User: How can a small helical binder grip a surface where greasy side chains lie among acidic ones? That is the problem posed by this site on a quinol monooxygenase from Halobacteria.

Target: MWPELSKIVLHASFPIDPDRRDEALELVDDLVEQSQAEDGMIEYRATTDVQDSNVIRFFEQYEDAEAFESHTETAHFQEFEAALPDLLAGEPEVIRFDIDSATELEL

Starting binder, 81 residues: SIEFVREARALIEKLFRLLRQYKARLGDTPSVRRGFRQVEEFRQAVERYAAAGAPDDPAEITALRKQGYAVIFEVKLVEAQ

Computed backbone of the complex, before any changes:
């Protein structure tokens, strides 16, 4: 069964102050857990960059723009937002992809 | 420093200009309102720093710079709507 058409993918990256890295990872772990339970959330995952362990990268896929907007209004997202001034070491990046489809490939 | 204040003011002016453009496209959404609030809070912090004589205090400048990064993220988030 092919997945339904997904309209929105977000890639974001956050350069983290090395002195605050463990604190940031704990906050992000909670954010990811709660975000995965949102209506219209298809994929919400955070990783560290192999080439720079102080960069946290988010991979997000939403059913539609309404689901993305709703995510930014959640308490867990706004808690993460409020912590950013204490955690950041550089300018975050955000890229939005509007896609026609996403397919998980099978063996 | 005075150079930091000049740079921060230029950034703030640019961010307000962008938010006005995004508001015209999106309307007065919660995301747009949050963006305006955060840029205004940053502006006030920069102006308090300037009013104190823009002291050459690395910790204070770093804290303001970090706040700037967070505000930039907020405005990018509005753009992404």
């Amino acid at each position: 069964m092919w997945p339904e058409l997904s309209k929105i993918v977000l890639h974001a990256s956050f350069p983290i102050d090395p002195d605050r890295r463990d604190e940031a990872l704990e906050l992000v772990d909670d954010l990811v857990e709660q975000s995965q339970a949102e209506d219209g959330m298809i994929e919400y995952r955070a990783t560290t960059d192999v080439q720079d362990s102080n960069v946290i990268r988010f991979f997000e896929q939403y059913e539609d723009a309404e689901a993305f907007e709703s995510h930014t209004e959640t308490a867990h997202f706004q808690e993460f937002e409020a912590a950013l001034p204490d955690l950041l070491a550089g300018e975050p990046e955000v890229i939005r992809f509007d896609i026609d489809s996403a397919t998980e490939l099978e063996l | 420093s005075i150079e930091f204040v000049r740079e921060a003011r230029a950034l703030i002016e640019k961010l307000f200009r962008l938010l006005r453009q995004y508001k015209a496209r999106l309307g007065d959404t919660p995301s747009v309102r949050r963006g305006f609030r955060q840029v205004e809070e940053f502006r006030q912090a920069v102006e308090r720093y300037a009013a104190a004589g823009a002291p050459d205090d690395p910790a204070e400048i770093t804290a303001l710079r970090k706040q700037g990064y967070a505000v930039i993220f907020e405005v990018k988030l509005v753009e992404a709507q």

Model: It has to cover the nonpolar groups while leaving the carboxylates water or polar partners. The starting design lays helix 3 across the site, with helix 2 alongside. Every structure and outcome here is computed, not measured.

User: Does the set p.Glu13Arg, p.Gln21Arg, p.Ala54Gly and p.Glu79Gln help or hurt?

Model: It helps in the prediction, and this mutant becomes the current lead. None of these positions touches the target steadily, before or after, so contacts don't explain the gain. A more positive net charge may suit the acidic target.

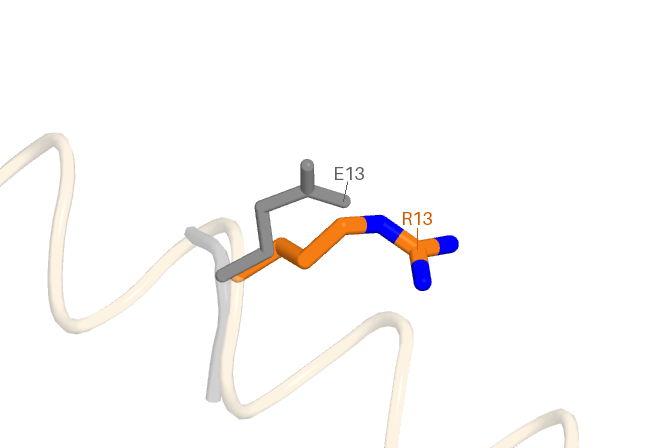
The p.Glu13Arg substitution, with old side chains gray, new ones orange and target residues blue, though none is near enough to appear here. These views use one predicted model apiece and draw its polar contacts as dashes; a bond that most other predictions lack is treated as absent in the text.

User: Suppose someone swaps in p.Lys66Ala, p.Tyr69Asp, p.Phe73Ser and p.Glu74Thr. Is that an upgrade?

Model: No, a large predicted downgrade, with no reliable binding arrangement. On the current lead's helix 3, Lys66 pairs with target Asp17, Tyr69 covers the target loop from Leu88 to Glu91, and Phe73 nestles among target Phe14, Phe77, Leu84, Pro92 and Val94. Losing both rings probably outweighs removing the binder's Glu74 from beside target Glu81.

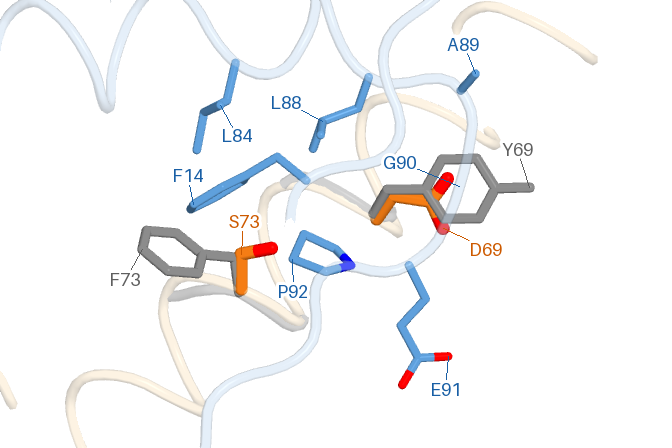
p.Tyr69Asp and p.Phe73Ser overlaid on the lead's pose, near target Phe14, Leu84 and Leu88 through Pro92.

User: Identify the impact of p.Phe73Ile, p.Leu77Val and p.Gln81Asp on binding strength.

Model: Predicted strength decreases sharply, and the model cannot dock the mutant convincingly. The binder's Leu77 normally meets target Phe68, Thr72 and Phe77, while its Gln81 rests against target Phe68. Isoleucine and valine remain greasy, but their shorter, beta-branched shapes may fill this surface poorly.

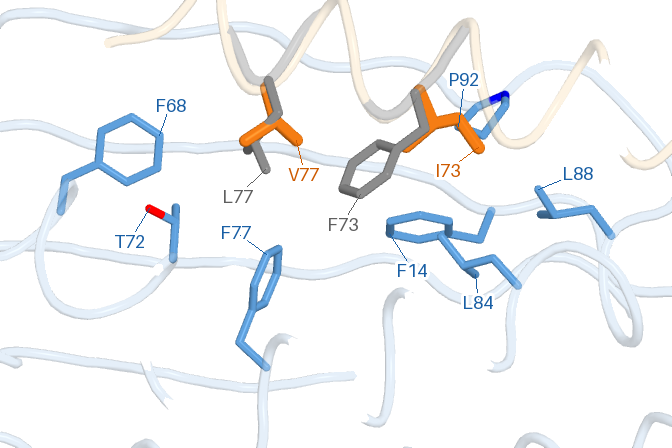
p.Phe73Ile and p.Leu77Val overlaid on the lead's pose, near target Phe14, Phe68, Phe77 and Leu84.

User: Compared with the current lead, do p.Ser31Gly, p.Ile72Leu, p.Leu77Phe and p.Ala80Lys improve binding?

Model: No, predicted binding declines steeply, leaving no trustworthy pose. In the current lead, Ser31 grazes target Glu73, Ile72 leans on target Glu91, and Ala80 tucks against target Phe68. Extra bulk at binder positions 77 and 80 may crowd the fit, while glycine could loosen helix 2.

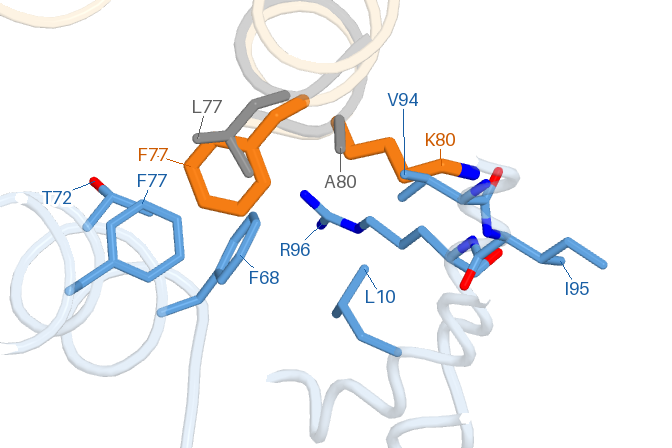
p.Leu77Phe and p.Ala80Lys overlaid on the lead's pose, near target Phe68, Phe77, Val94 and Arg96.

User: Do p.Lys66Asn, p.Phe73Tyr, p.Glu74Lys and p.Leu77Gln help or hurt?

Model: They hurt badly in the model, which finds no dependable placement. The lysine that pairs with target Asp17 is gone, and a hydroxyl and an amide replace purely nonpolar surface at binder positions 73 and 77. Burying those polar groups would be costly, perhaps masking any benefit of lysine near target Glu81.

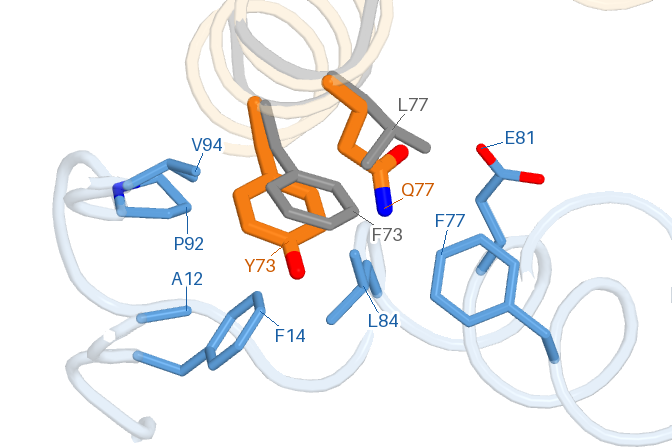
p.Phe73Tyr and p.Leu77Gln overlaid on the lead's pose, near target Phe14, Phe77, Leu84 and Val94.

User: Would p.Arg21Glu, p.Lys66Arg and p.Glu74Arg be an upgrade?

Model: Yes, a predicted upgrade, and this mutant is now the current lead. Binder Arg66 keeps the salt bridge to target Asp17, adding contact with target Pro85 and a hydrogen bond to the backbone of target Leu88. Binder Arg74 turns repulsion from target Glu81 into a salt bridge. That glutamate also gains a hydrogen bond from binder Gln38 but loses binder Arg34. Position 21 stays off the interface. The charge reversal at 74 is a plausible cause, though it isn't tested alone.

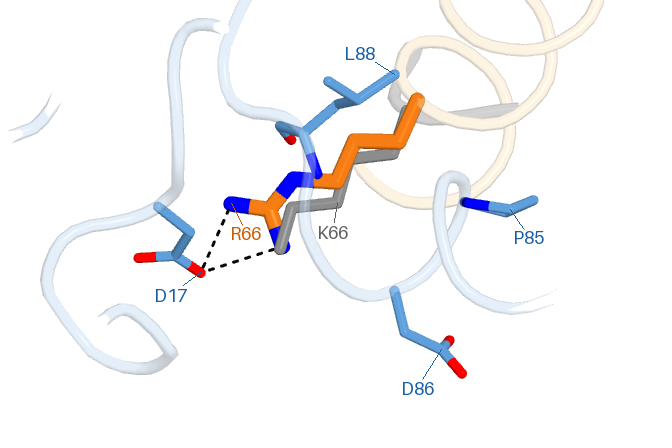
p.Lys66Arg beside target Asp17, Pro85, Asp86 and Leu88.

User: What do p.Pro30Tyr, p.Arg34Glu and p.Arg74Pro do to binding strength?

Model: Computed strength drops heavily. Binder Tyr30 finds target Gln78, but the salt bridges from Arg34 to target Glu73 and from Arg74 to target Glu81 disappear. Proline, lacking a backbone NH, probably disturbs helix 3 too.

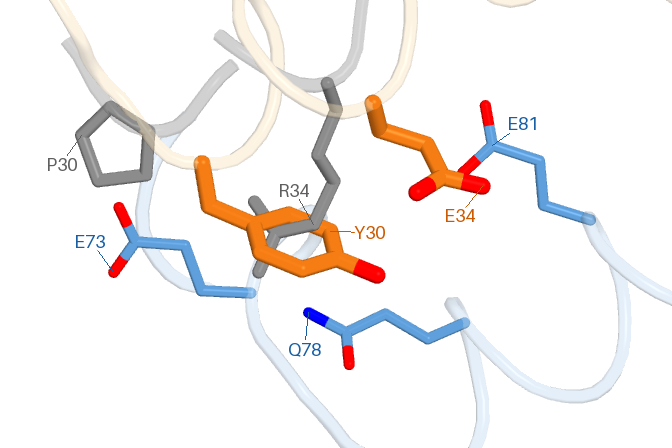
p.Pro30Tyr and p.Arg34Glu with target Glu73, Gln78 and Glu81.

User: Does a version with p.Asp28Thr, p.Val32Leu, p.Pro55Ser and p.Gln79Leu bind better than the current lead?

Model: No, predicted binding is on a par, so the current lead stays. Neither the old nor the new side chains engage the target consistently. Binder Phe73 and Leu77 pack somewhat more extensively, without evident benefit.

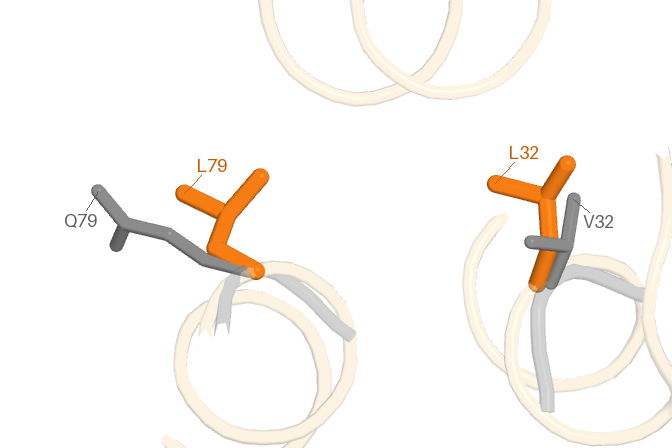
p.Gln79Leu and p.Val32Leu, with no target residue close enough to draw.

User: Do p.Gln38Asp, p.Arg66Glu, p.Ile72Val and p.Phe73Ala help or hurt?

Model: They are predicted to hurt greatly, and no credible complex emerges. Acids replace the binder's partners for target Glu81 and Asp17, inviting repulsion. Alanine would also leave the phenylalanine's pocket largely empty, and valine offers target Glu91 less surface.

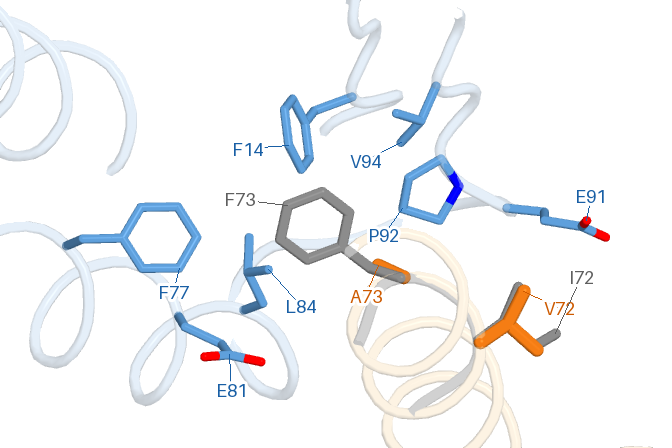
p.Phe73Ala and p.Ile72Val overlaid on the lead's pose, near target Phe14, Leu84, Glu91 and Pro92.

User: Suppose we try p.Pro30Ser, p.Gln38Leu and p.Arg66Thr. Is that an upgrade?

Model: No, the prediction is more of a wash. Binder Ser30 gains a hydrogen bond to target Glu73 as Arg34 loses its bridge there, and Leu38 only brushes target Glu81. Binder Thr66 gives up target Asp17 but hydrogen-bonds to the backbone of target Pro85. These peripheral polar contacts seem exchangeable.

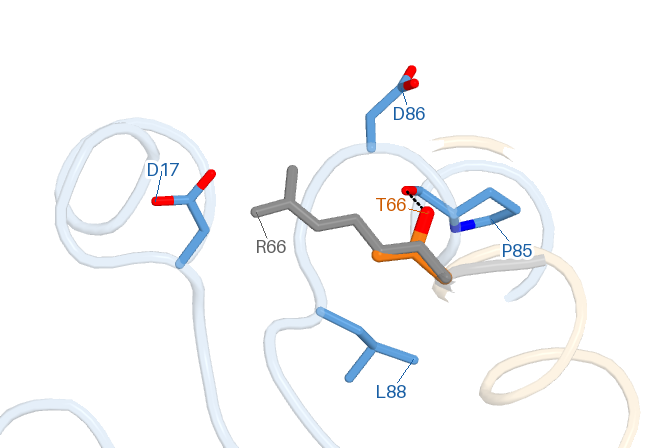
p.Arg66Thr beside target Asp17, Pro85 and Leu88.

User: Identify the impact of p.Arg34Ile, p.Gln67Arg, p.Phe73Leu and p.Ala80Arg.

Model: Modelled binding strength decreases. Binder Leu73 retains target Phe14 and Pro92 but misses target Phe77, Leu84 and Val94, and Ile34 trades a salt bridge for contact with target Gln78. Binder Arg67 reaches target Pro85, and Arg80 bonds to the backbone of target Val94, but these additions apparently don't compensate.

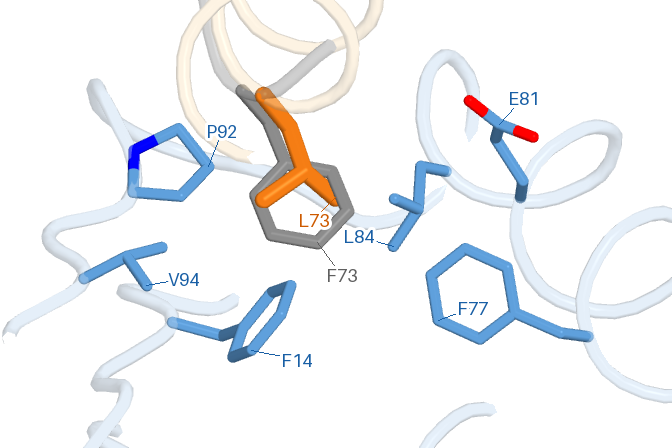
p.Phe73Leu among target Phe14, Phe77, Leu84, Pro92 and Val94.

User: Against the current lead, do p.Tyr69Pro, p.Arg74Lys, p.Leu77Met and p.Gln81Asp improve binding?

Model: No, expected binding declines markedly. Binder Pro69 touches only Gly90 of the target loop that tyrosine covers, and may bend the helix. Binder Lys74 meets target Glu81 without a salt bridge, and Asp81 lets go of target Phe68 and Thr72. Wider packing by Met77 doesn't rescue the mutant.

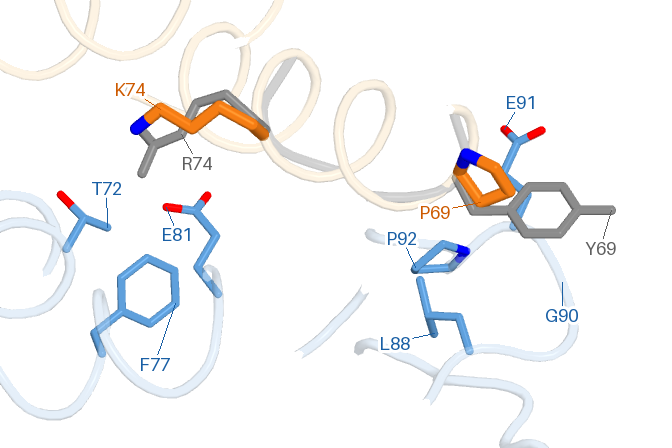
p.Tyr69Pro and p.Arg74Lys near target Glu81, Leu88, Gly90 and Glu91.

User: Do p.Ser31Arg, p.Arg66Tyr and p.Gln67Met help or hurt?

Model: They hurt, by the prediction. Binder Arg31 gains a salt bridge to target Glu69, Tyr66 holds target Asp17 by a hydrogen bond instead of a charge pair, and Met67, like glutamine, skims target Pro85. Binder Gln38 and Gln81 lose contacts, perhaps through a shift in pose, but the cause is unclear.

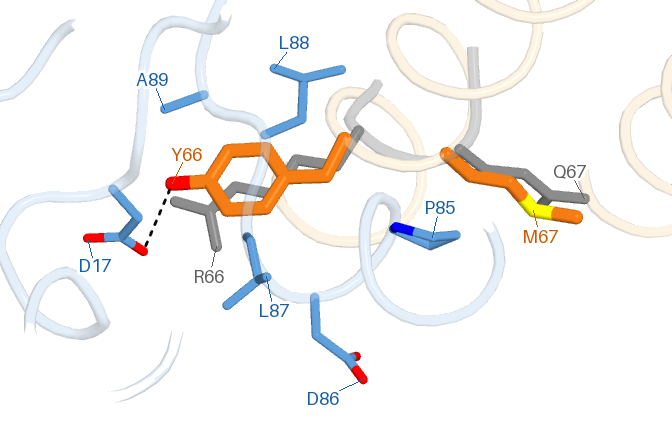
p.Arg66Tyr and p.Gln67Met near target Asp17, Pro85, Leu88 and Ala89.

User: Would swapping in p.Arg34Leu, p.Gln67Glu, p.Ala70Leu and p.Phe73Leu be an upgrade?

Model: No, a severe computed downgrade. Binder Leu73 again reaches only part of the pocket, and Leu34 cannot pair with target Glu73. Binder Glu67 brings negative charge against target Pro85, while Leu70 touches target Glu81 and loses Leu84, suggesting that alanine lets the helix sit closer.

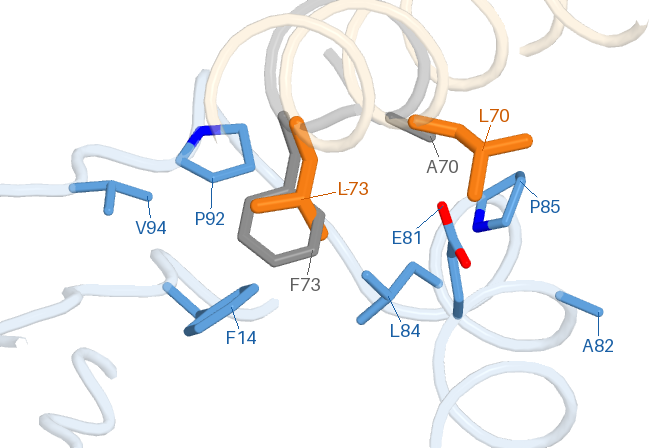
p.Phe73Leu and p.Ala70Leu near target Phe14, Glu81, Leu84 and Pro85.

User: How do p.Ile2Leu, p.Gln38Arg and p.Gln67Met affect binding strength?

Model: Predicted strength is essentially unaffected. Binder Arg38 replaces a hydrogen bond to target Glu81 with a salt bridge, possibly redundant since Arg74 already pairs there. Binder Met67 still hardly meets target Pro85, and position 2 is outside the interface.

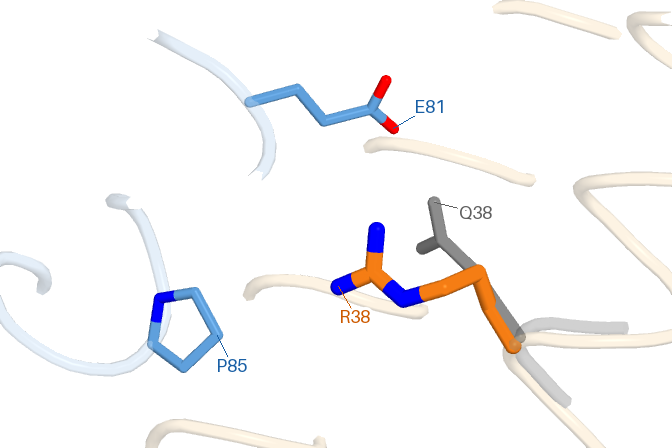
p.Gln38Arg beside target Glu81 and Pro85.

User: Do p.Thr29Ala, p.Tyr69His and p.Phe73Ala improve on the current lead?

Model: No, modelled binding falls a long way. Binder His69 keeps target Gly90 and Glu91 but loses Leu88 and Ala89, and Ala73 reaches only target Pro92. Shrinking both aromatic side chains probably matters more than losing Thr29's glancing contact with target Glu69.

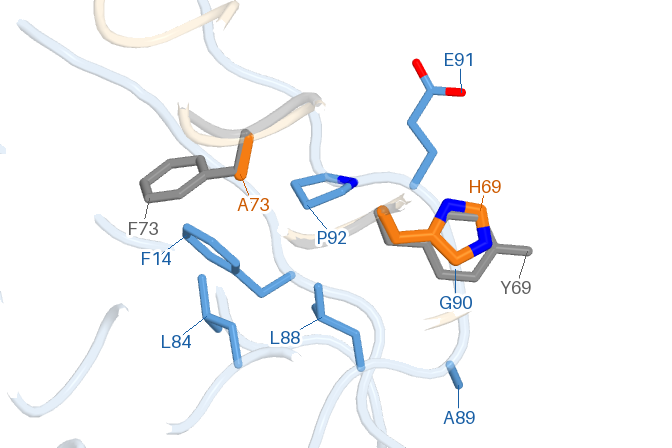
p.Tyr69His and p.Phe73Ala near target Phe14, Leu84 and Leu88 through Pro92.

User: Do p.Thr29Asn, p.Glu41Gly, p.Thr62Glu and p.Arg66Lys help or hurt?

Model: Neither, according to the prediction. Binder Lys66 preserves the salt bridge to target Asp17, and the lost hydrogen bond to the backbone of target Leu88 appears dispensable. The other substituted positions have little or no target contact either way.

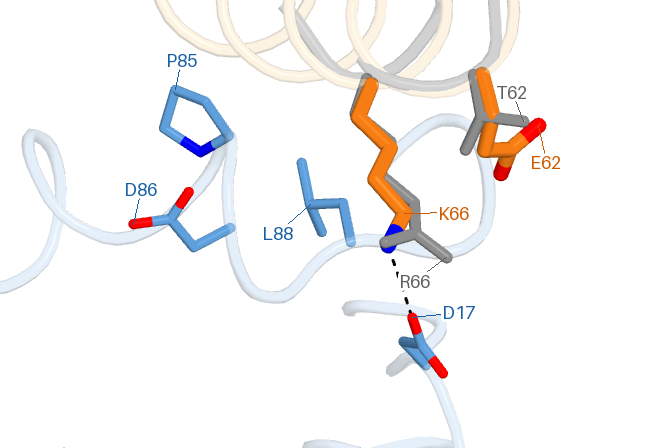
p.Arg66Lys and p.Thr62Glu with target Asp17, Pro85 and Leu88.

User: Suppose someone introduces p.Pro30Asp, p.Arg34Ser, p.Gln38Glu and p.Ala70Leu. Is that an upgrade?

Model: No, a major predicted downgrade. Binder Asp30 faces target Glu73 just as Ser34 abandons the salt bridge there, and Glu38 faces target Glu81. Repulsion is a likely cause. Binder Leu70 keeps target Leu84 this time, so its share of the loss is uncertain.

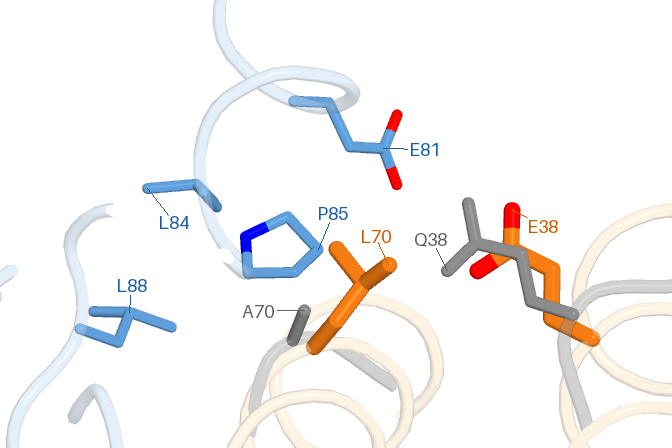
p.Ala70Leu and p.Gln38Glu near target Glu81, Leu84, Pro85 and Leu88.

User: Which design is best overall?

Model: The current lead, which has a confidently modelled interface and is predicted to bind far better than the start. It carries p.Glu13Arg, p.Gln21Glu, p.Ala54Gly, p.Lys66Arg, p.Glu74Arg and p.Glu79Gln.

Final binder: SIEFVREARALIRKLFRLLREYKARLGDTPSVRRGFRQVEEFRQAVERYAAAGGPDDPAEITALRRQGYAVIFRVKLVQAQ

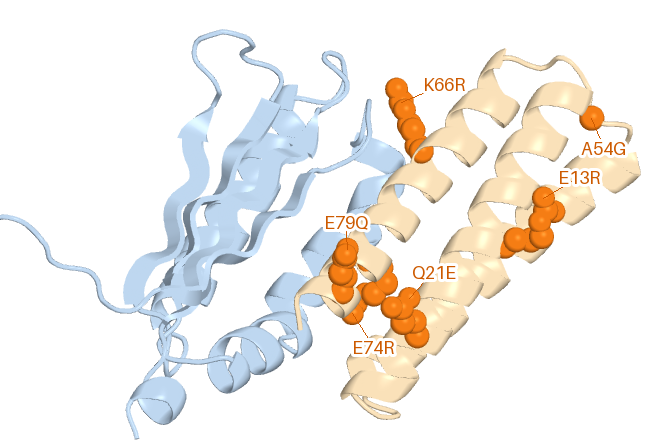
The whole final complex, target pale blue and binder pale orange, with side chains that differ from the start as orange spheres.

User: What does this target want from a binder?

Model: The predictions favor a nonpolar core on helix 3: Phe73 in the pocket around target Phe14 and Leu84, Tyr69 over the target's Leu88 loop, Leu77 against target Phe77, and small alanines at 70 and 80. Every mutant altering these fares worse, although always with other substitutions present.

Around that core they favor positive or neutral partners for the target's acids: Arg74 for Glu81, Arg34 for Glu73, and arginine or lysine at 66 for Asp17, with threonine also tolerated in one combination. Binder Lys76 pairs with target Glu91 but is never varied, and position 38 accepts glutamine, leucine or arginine. They disfavor acids facing the target's carboxylates, prolines within helix 3, and smaller or more polar replacements for the core's large side chains.